We begin with a 78-residue helical minibinder that lays its third helix across the N-terminal region of its target, vacuolar protein-sorting-associated protein 25 from Schizosaccharomyces. Every structure and outcome here comes from computation, and no affinity has been measured.

Here is the target: MRVPSIYNFPPFFTRQLNDNTWHSQKAAWQMWILLWCRENRQTSITINPELLESSLLHNSTIHRTLPLSVFREIVEDMVKQNLAEWTEKRNPKDVFWVYWRSISEWGNMILKWLSDMGREGSICTFYELQEQYKEVDCLDEVLLHKVLELLMKKGNIELMKGSSGKYSGFKVLKA

And here is the starting binder: MSAFERFFERLEEELEELLKTNPSGEEFLAKAEEIYKRLKAEYGDQLTESEKEALEVLVKFKIEVYKEQAEAAAAAAQ

The two are predicted to dock like this:
């Protein structure tokens, strides 16, 4: 079963007042958030009222919903732990990446695929990568760029600008 | 049922039985930790490292909530 038993435990949805209980509640929620995002192949979340209707925050079996204010407290703690990252630098911050797979892990997967497909020395577009390697098609453009920048920094690829002047592909140097 | 799900079922059963003995909060916590250690040893070879990490987090939250219930029951009995 993909839903852990804690998700049906009603106190999970009520912000606990005792500090020790609250710290453990946050940890449990962070694990649920990572699991939920992984199972849905979702690398970002937008905090908005529609989220309250999602299976992330709303348990229809026990009729409980986590308030958005409490969710924000949990997310801020995830960001401090590098389990998540805000996409915006300035307030309001409403969209964040969820690192159920780290940037480094995504990079390693791409390198292995490039090696397996014999792409050393070739040019690959971002579009082509995500069309041919569906495991990474859940990465949005900005997050994909961050992953590829790590590979460029490591010397594995060279990012390339298309005719528009925006980065849209890369040359494989060493996979 | 997976070993992970069986672990949780057994833990919940034993924690509920412990609450029926009307323990203090400190007594509940100490005995709950012993229950957790025993079950972890019993199921350890059947669990992945990922499952072990999840157990640590989920068990801690449940134990803390039940400890508060024990404390509330003790206070009400005064």
């Amino acid at each position: 079963m993909r839903v852990p038993s804690i998700y049906n435990f009603p106190p999970f949805f009520t912000r606990q007042l005792n500090d020790n209980t609250w710290h453990s509640q946050k940890a449990a929620w962070q694990m649920w958030i990572l699991l939920w995002c992984r199972e849905n192949r979702q690398t970002s979340i937008t905090i908005n009222p529609e989220l309250l209707e999602s299976s992330l925050l709303h348990n229809s079996t026990i009729h409980r919903t986590l308030p958005l204010s409490v969710f924000r407290e949990i997310v801020e703690d995830m960001v401090k732990q590098n389990l998540a990252e805000w996409t915006e630098k300035r307030n309001p911050k409403d969209v964040f990446w969820v690192y159920w797979r780290s940037i480094s892990e995504w990079g390693n997967m791409i390198l292995k695929w490039l090696s397996d497909m014999g792409r050393e020395g070739s040019i690959c577009t971002f579009y082509e990568l995500q069309e041919q390697y569906k495991e990474v098609d859940c990465l949005d453009e900005v997050l994909l760029h961050k992953v590829l920048e790590l590979l460029m920094k490591k010397g594995n690829i060279e990012l390339m600008k298309g005719s528009s002047g925006k980065y849209s592909g890369f040359k494989v140097l060493k996979a | 049922m997976s070993a992970f799900e069986r672990f949780f079922e057994r833990l919940e059963e034993e924690l509920e039985e412990l609450l029926k003995t009307n323990p203090s909060g400190e007594e509940f916590l100490a005995k709950a930790e012993e229950i957790y250690k025993r079950l972890k040893a019993e199921y350890g070879d059947q669990l992945t490292e990922s499952e072990k990490e999840a157990l640590e987090v989920l068990v801690k939250f449940k134990i803390e909530v039940y400890k508060e219930q024990a404390e509330a029951a003790a206070a009400a009995a005064q």

In the middle of the interface, binder Phe61 sits among target Ile6, Phe9, Pro11, Phe12, Gln16, Thr21, Ser24 and Gln25. To one side, binder Ala54, Val57 and Leu58 gather around target Met31. To the other, binder Lys62, Val65 and Tyr66 meet target Phe9, and binder Glu68 reaches target Asn18 and Thr21. We make each mutant from the best design so far, which we call the template.

We start with p.Glu64Pro, in helix 3, where the glutamate rests against target Thr21. Computed binding goes down. Proline only grazes Thr21, binder Lys60 loses its contact with target Ser24, and binder Glu68 loses its hydrogen bond to Thr21. Proline has no backbone NH to donate, so it probably disturbs the helix on both sides.

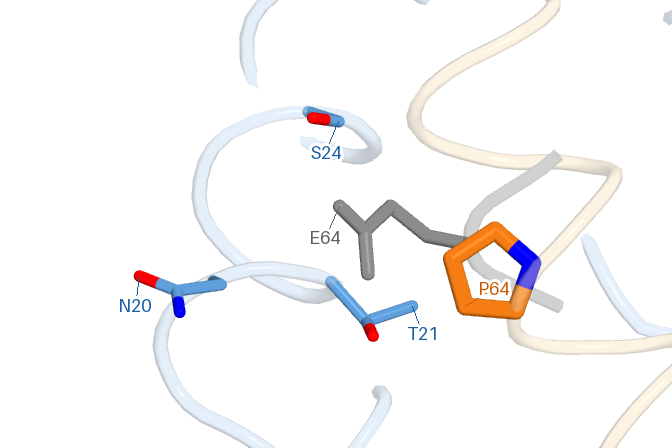
Here is p.Glu64Pro, with the old side chain gray, the new one orange, and target Asn20, Thr21 and Ser24 blue. These views use one predicted model apiece and draw its polar contacts as dashes; the text goes by what most predictions agree on, which may be fewer bonds.

Next we pair p.Glu5Leu with p.Glu68Gln. Glu5, in helix 1, brushes target Met1, while Glu68 touches target Asn18 and hydrogen-bonds to Thr21. Predicted affinity is far lower, and the binder cannot be placed reliably. Losing the charge at position 68 may matter, but we cannot separate the two substitutions.

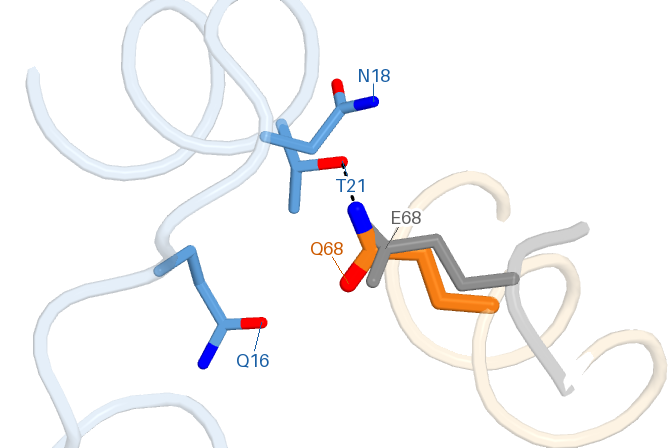
We see p.Glu68Gln beside target Gln16, Asn18 and Thr21.

Now take p.Gly44Ala, in helix 2, with p.Glu51Asp, in helix 3. Neither original residue keeps any regular contact with the target. This mutant is a better predicted binder and becomes the template. The new residues also stay off the target, so contacts do not explain the gain. Alanine favors a helix more than glycine does, but that is only a possible contribution.

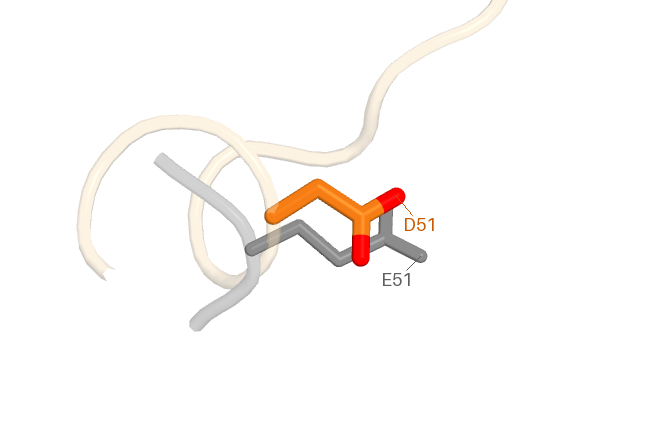
This is p.Glu51Asp, with no target residue near enough to draw.

With p.Val57Phe and p.Phe61Tyr we move to the center. Val57 lies against target Ala27 and Ala28, and Phe61 fills the pocket that includes target Phe9, Pro11 and Phe12. The modelled interaction gets much weaker, with no dependable binding arrangement. Both side chains grow, so crowding is a plausible cause.

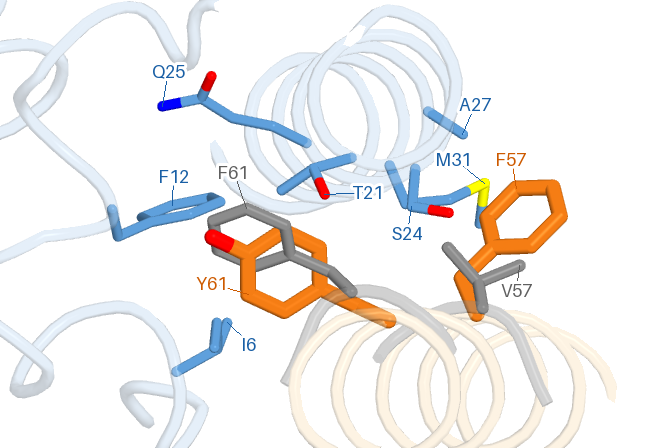
Both p.Val57Phe and p.Phe61Tyr appear with target residues including Ile6, Phe12, Ala27 and Met31.

Another mutant combines p.Phe8Asn and p.Phe61Trp. Phe8 reaches from helix 1 to target Ser5 and Ile6, and Phe61 occupies its pocket. This is expected to be a far weaker binder, and its position on the target is uncertain. Tryptophan may fit the pocket poorly, and asparagine may weaken the packing of helix 1.

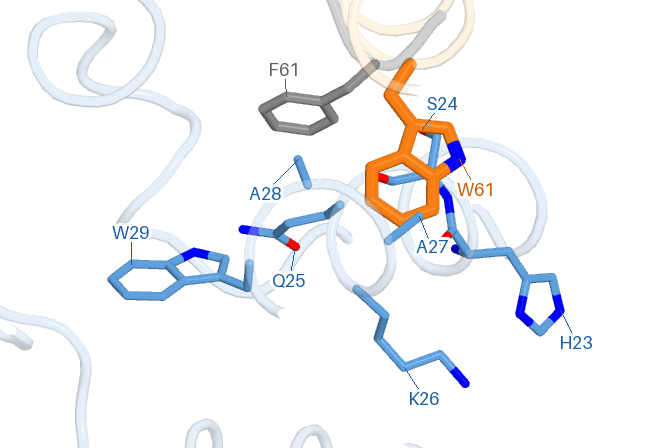
Laid onto the template's pose, p.Phe61Trp is shown near target Ser24, Gln25, Ala28 and Trp29.

Consider p.Glu68Asp on its own. The glutamate leans on target Asn18 and hydrogen-bonds to target Thr21. Computed binding goes up sharply, and we carry this substitution forward. Aspartate keeps both contacts and adds a hydrogen bond to Asn18. The charge is unchanged and the side chain is one methylene shorter, so the likely advantage is a less flexible carboxylate, held where both partners can reach it.

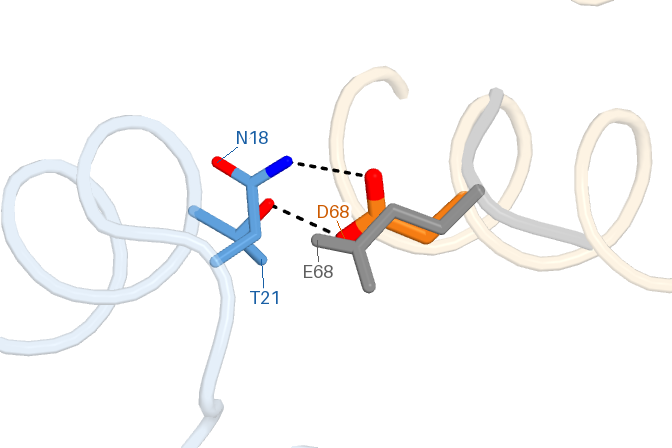
Target Asn18 and Thr21 are drawn with p.Glu68Asp.

We then try p.Glu5Arg with p.Ala54Leu. In this template Glu5 just reaches target Arg2, and Ala54 sits against target Met31. Predicted affinity is lower. Arg5 holds no lasting contact, and Leu54 finds no partner beyond Met31. Repulsion between the two arginines could contribute, as could the added bulk at position 54.

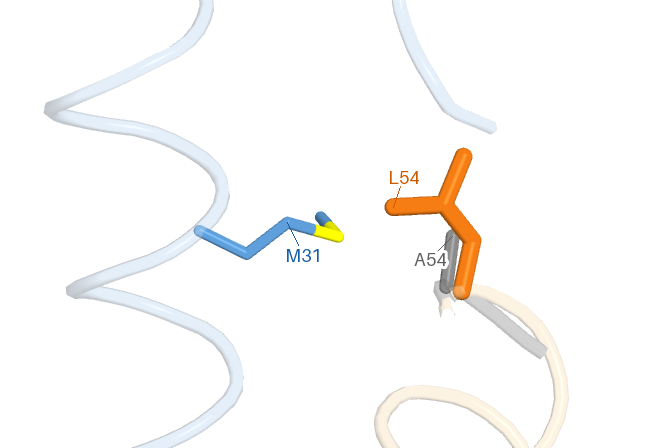
Here p.Ala54Leu appears next to target Met31.

What about p.Glu5Asp alone, shortening the residue that brushes target Arg2? Computed binding is essentially unchanged, so we keep the template. Asp5 does form a salt bridge with Arg2, and binder Ser2 gains a hydrogen bond to the same arginine. Polar pairs at an interface's edge compete with water, which may be why these bring no clear benefit.

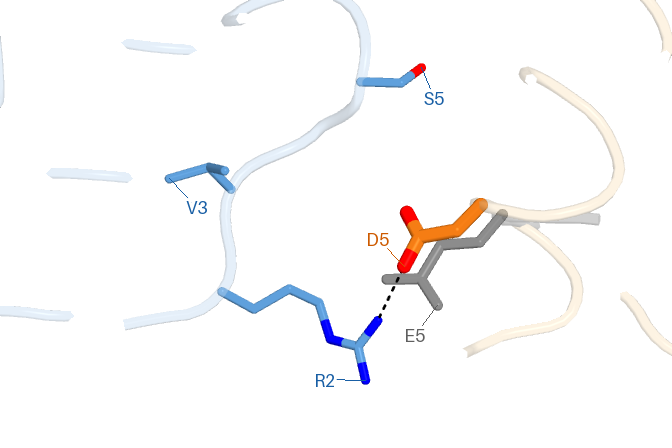
We see p.Glu5Asp with target Arg2, Val3 and Ser5.

The next mutant carries p.Phe8Met and p.Leu58Phe. Here Phe8 touches target Ser5, and Leu58 lies against target Ile6 and Ala28. The modelled interaction gets stronger, and both substitutions join the template. Phe58 keeps leucine's partners and adds target Pro4, Met31 and Leu35, while binder Glu53 also comes against Met31. Met8 only skims Ser5. The ring's wider coverage of a hydrophobic patch is the likelier explanation, although neither substitution is tested alone.

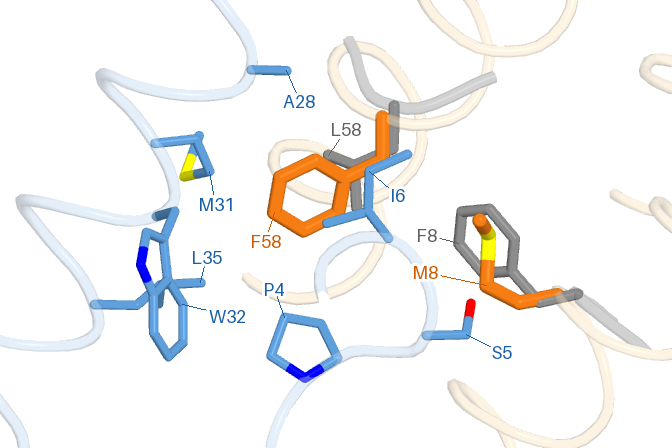
Both p.Leu58Phe and p.Phe8Met are shown among target Pro4, Ser5, Ile6, Ala28, Met31, Trp32 and Leu35.

Now p.Asp68Leu replaces the aspartate that hydrogen-bonds to target Asn18 and Thr21. The mutant is a much poorer predicted binder. Leucine still touches both residues, but its side chain can hydrogen-bond to neither. Since leucine and aspartate branch alike, this suggests that the site needs polar chemistry as well as a suitable shape.

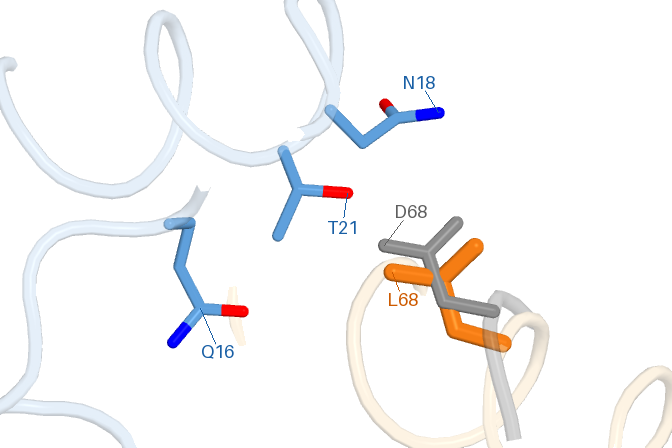
This view shows p.Asp68Leu with target Gln16, Asn18 and Thr21.

In helix 1 we combine p.Phe4Ala and p.Glu12Gln. Phe4 makes a glancing contact with target Pro4, as Glu12 does with target Phe9. Computed binding goes down steeply, and no trustworthy placement emerges. Such faint contacts do not explain the loss. Perhaps Phe4 supports the binder's own fold.

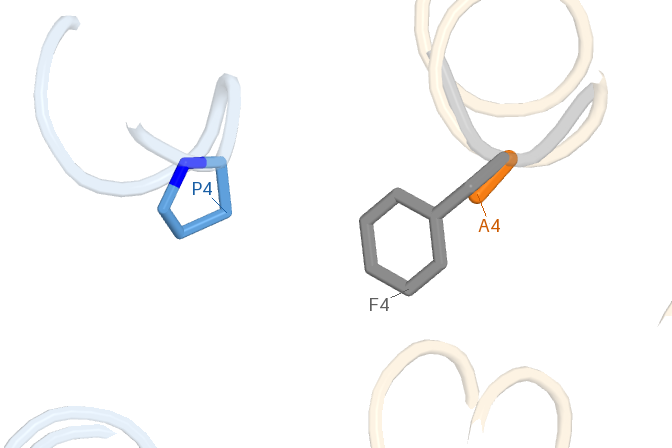
Overlaid on the template's pose, p.Phe4Ala appears with target Pro4.

We also pair p.Glu12Gln with p.Glu5Asp. Glu12 skims target Phe9, and Glu5 now lightly touches target Arg2 and Val3. Predicted affinity is lower. Gln12 still skims Phe9, Asp5 brushes Arg2 without a salt bridge, and binder Glu53 comes away from target Met31. Because p.Glu5Asp alone makes little difference, suspicion falls on p.Glu12Gln, though that comparison uses an earlier template.

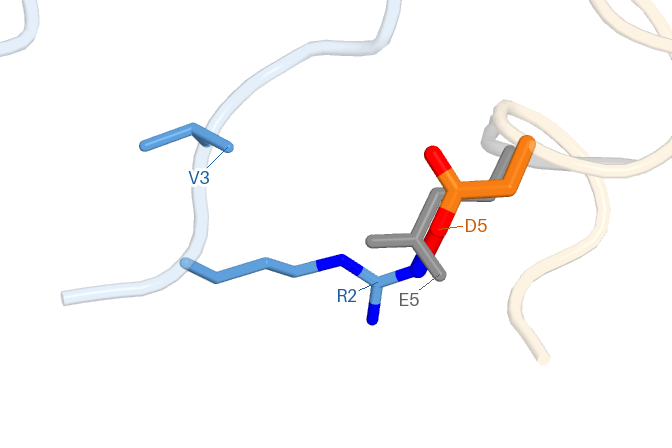
Target Arg2 and Val3 are drawn beside p.Glu5Asp.

Back in helix 3, we make p.Lys60His and p.Phe61Trp. Lys60 rests on target Ser24, and Phe61 sits in its pocket, which now includes target Ala28. The modelled interaction gets far weaker. His60 hydrogen-bonds to Ser24, and Trp61 to the backbone of target Thr21, but the ring no longer touches target Gln16. Binder Glu53 and Lys62 also lose target Met31 and Ile6, respectively. The larger ring may shift the helix, costing more than the new hydrogen bonds return.

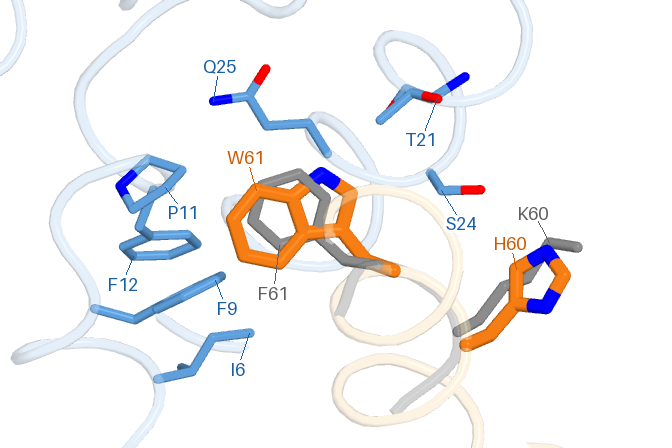
Here are p.Phe61Trp and p.Lys60His with target residues including Phe9, Phe12, Thr21 and Ser24.

Next come p.Phe61Tyr and p.Asp68Lys, changing the pocket residue and the hydrogen-bond partner of target Asn18 and Thr21. This is expected to be a much weaker binder, and the prediction cannot place it with confidence. Tyrosine's hydroxyl may be hard to bury, and lysine puts a long, positive donor where a short, negative acceptor was. Either could be responsible.

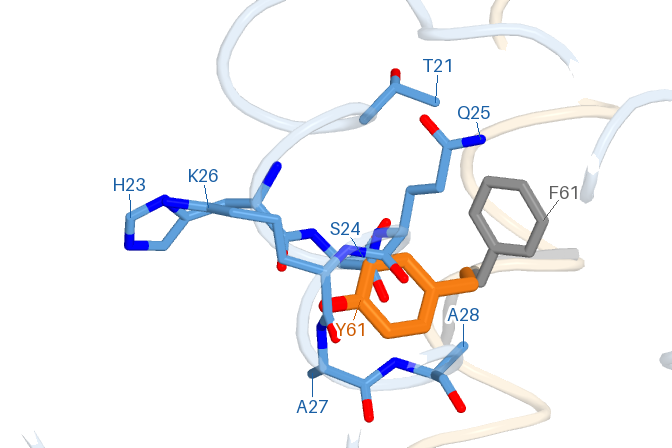
Placed on the template's pose, p.Phe61Tyr is shown near target Thr21, Ser24, Gln25 and Ala28.

With p.Val65Tyr we change a residue lying against target Phe9 and Pro11. Predicted affinity stays about level, and the template keeps its valine. Tyrosine holds both contacts and extends to target Gln16. There seems to be room for a ring here, but filling it brings no evident advantage.

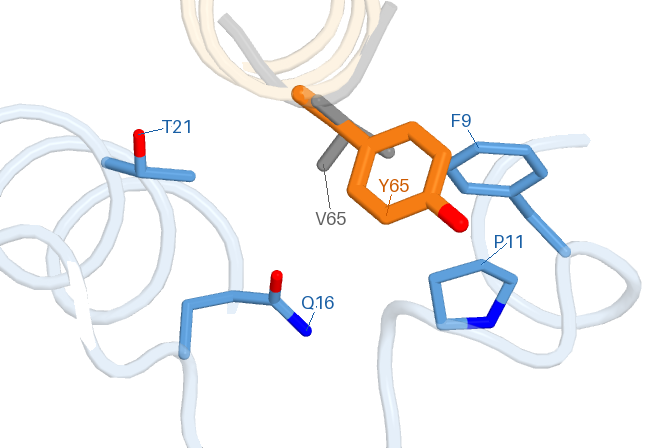
We see p.Val65Tyr among target Phe9, Pro11, Gln16 and Thr21.

Now consider p.Phe61Leu with p.Val65Ser. The original residues, a helical turn apart, both touch target Phe9 and Pro11. Computed binding goes down a long way. The binder adopts a different pose, with Leu61 against target Leu34 and Trp100, and Ser65 just reaching target Gln81. Shrinking both side chains probably removes too much hydrophobic surface to hold the original site.

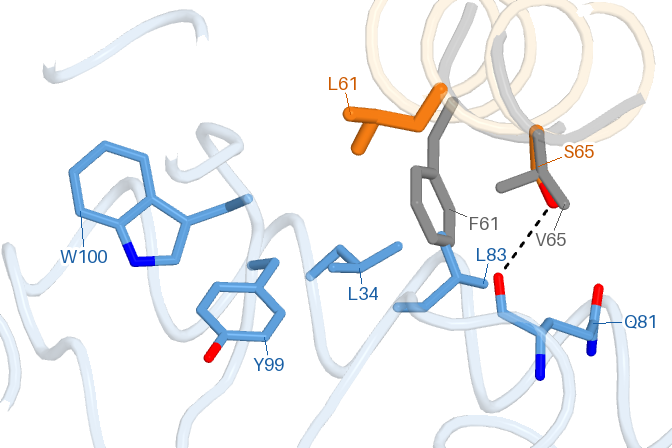
With the old binder laid onto the new pose, p.Phe61Leu and p.Val65Ser appear near target Leu34, Gln81 and Trp100.

In helix 2, p.Phe28Val replaces a residue that has no consistent contact with the target. The modelled interaction is about as strong as before, and we leave the template alone. Valine stays clear of the target too. Binder Tyr66 loses its contact with target Phe9, apparently at little cost.

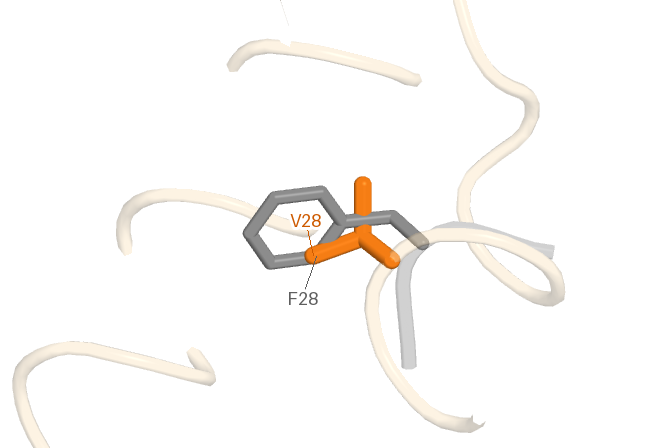
This is p.Phe28Val, with no target residue close enough to show.

We turn to p.Phe61Asn with p.Asp68Thr. Phe61 fills the central pocket, and Asp68 hydrogen-bonds to target Asn18 and Thr21. The mutant is a far poorer predicted binder. Again the pose changes: Asn61 lies against target Trp100 and hydrogen-bonds to its backbone, while Thr68 finds no steady partner. With both the ring and the carboxylate gone, presumably too little holds the helix in its original place.

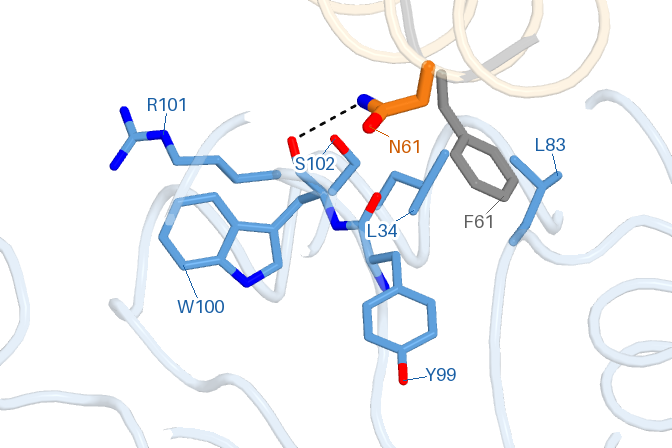
With the old binder overlaid on the new pose, p.Phe61Asn is shown near target Leu34, Tyr99, Trp100 and Arg101.

The best design overall therefore carries p.Phe8Met, p.Gly44Ala, p.Glu51Asp, p.Leu58Phe and p.Glu68Asp. Its predicted affinity is far higher than that of the starting design, and its interface is modelled with confidence.

Here is its sequence: MSAFERFMERLEEELEELLKTNPSGEEFLAKAEEIYKRLKAEYADQLTESDKEALEVFVKFKIEVYKDQAEAAAAAAQ

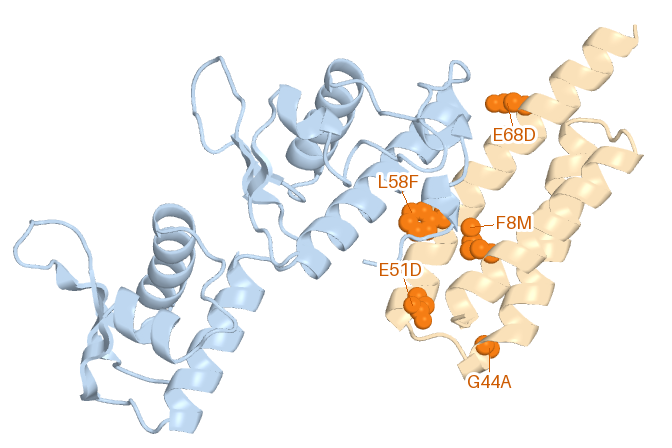
The whole final complex has the target in pale blue and the binder in pale orange, with side chains that differ from the start as orange spheres.

So what does this target want from a binder? The predictions favor one helix carrying the interface, centered on phenylalanine at position 61, in the pocket around target Ile6, Phe9, Pro11 and Phe12. Every mutant that replaces it, whether with tyrosine, tryptophan, leucine or asparagine, has much lower predicted affinity, although each also carries a second substitution.

The cleanest evidence is at binder position 68, where the predictions favor aspartate, hydrogen-bonded to target Asn18 and Thr21, over the longer glutamate or the nonpolar leucine. At binder position 58 they appear to favor phenylalanine spread across target Pro4, Ile6, Ala28, Met31 and Leu35, with the caveat that it arrives together with binder Met8. Around these anchors, the binder's small hydrophobic Ala54, Val57 and Val65 suffice, and position 65 also tolerates tyrosine.

The predictions argue against proline within the binding helix and, less directly, against extra bulk at binder positions 54 and 57 or small or polar replacements at positions 4 and 8. They also caution us against trusting a new salt bridge or hydrogen bond on sight, since either can appear without any rise in computed binding.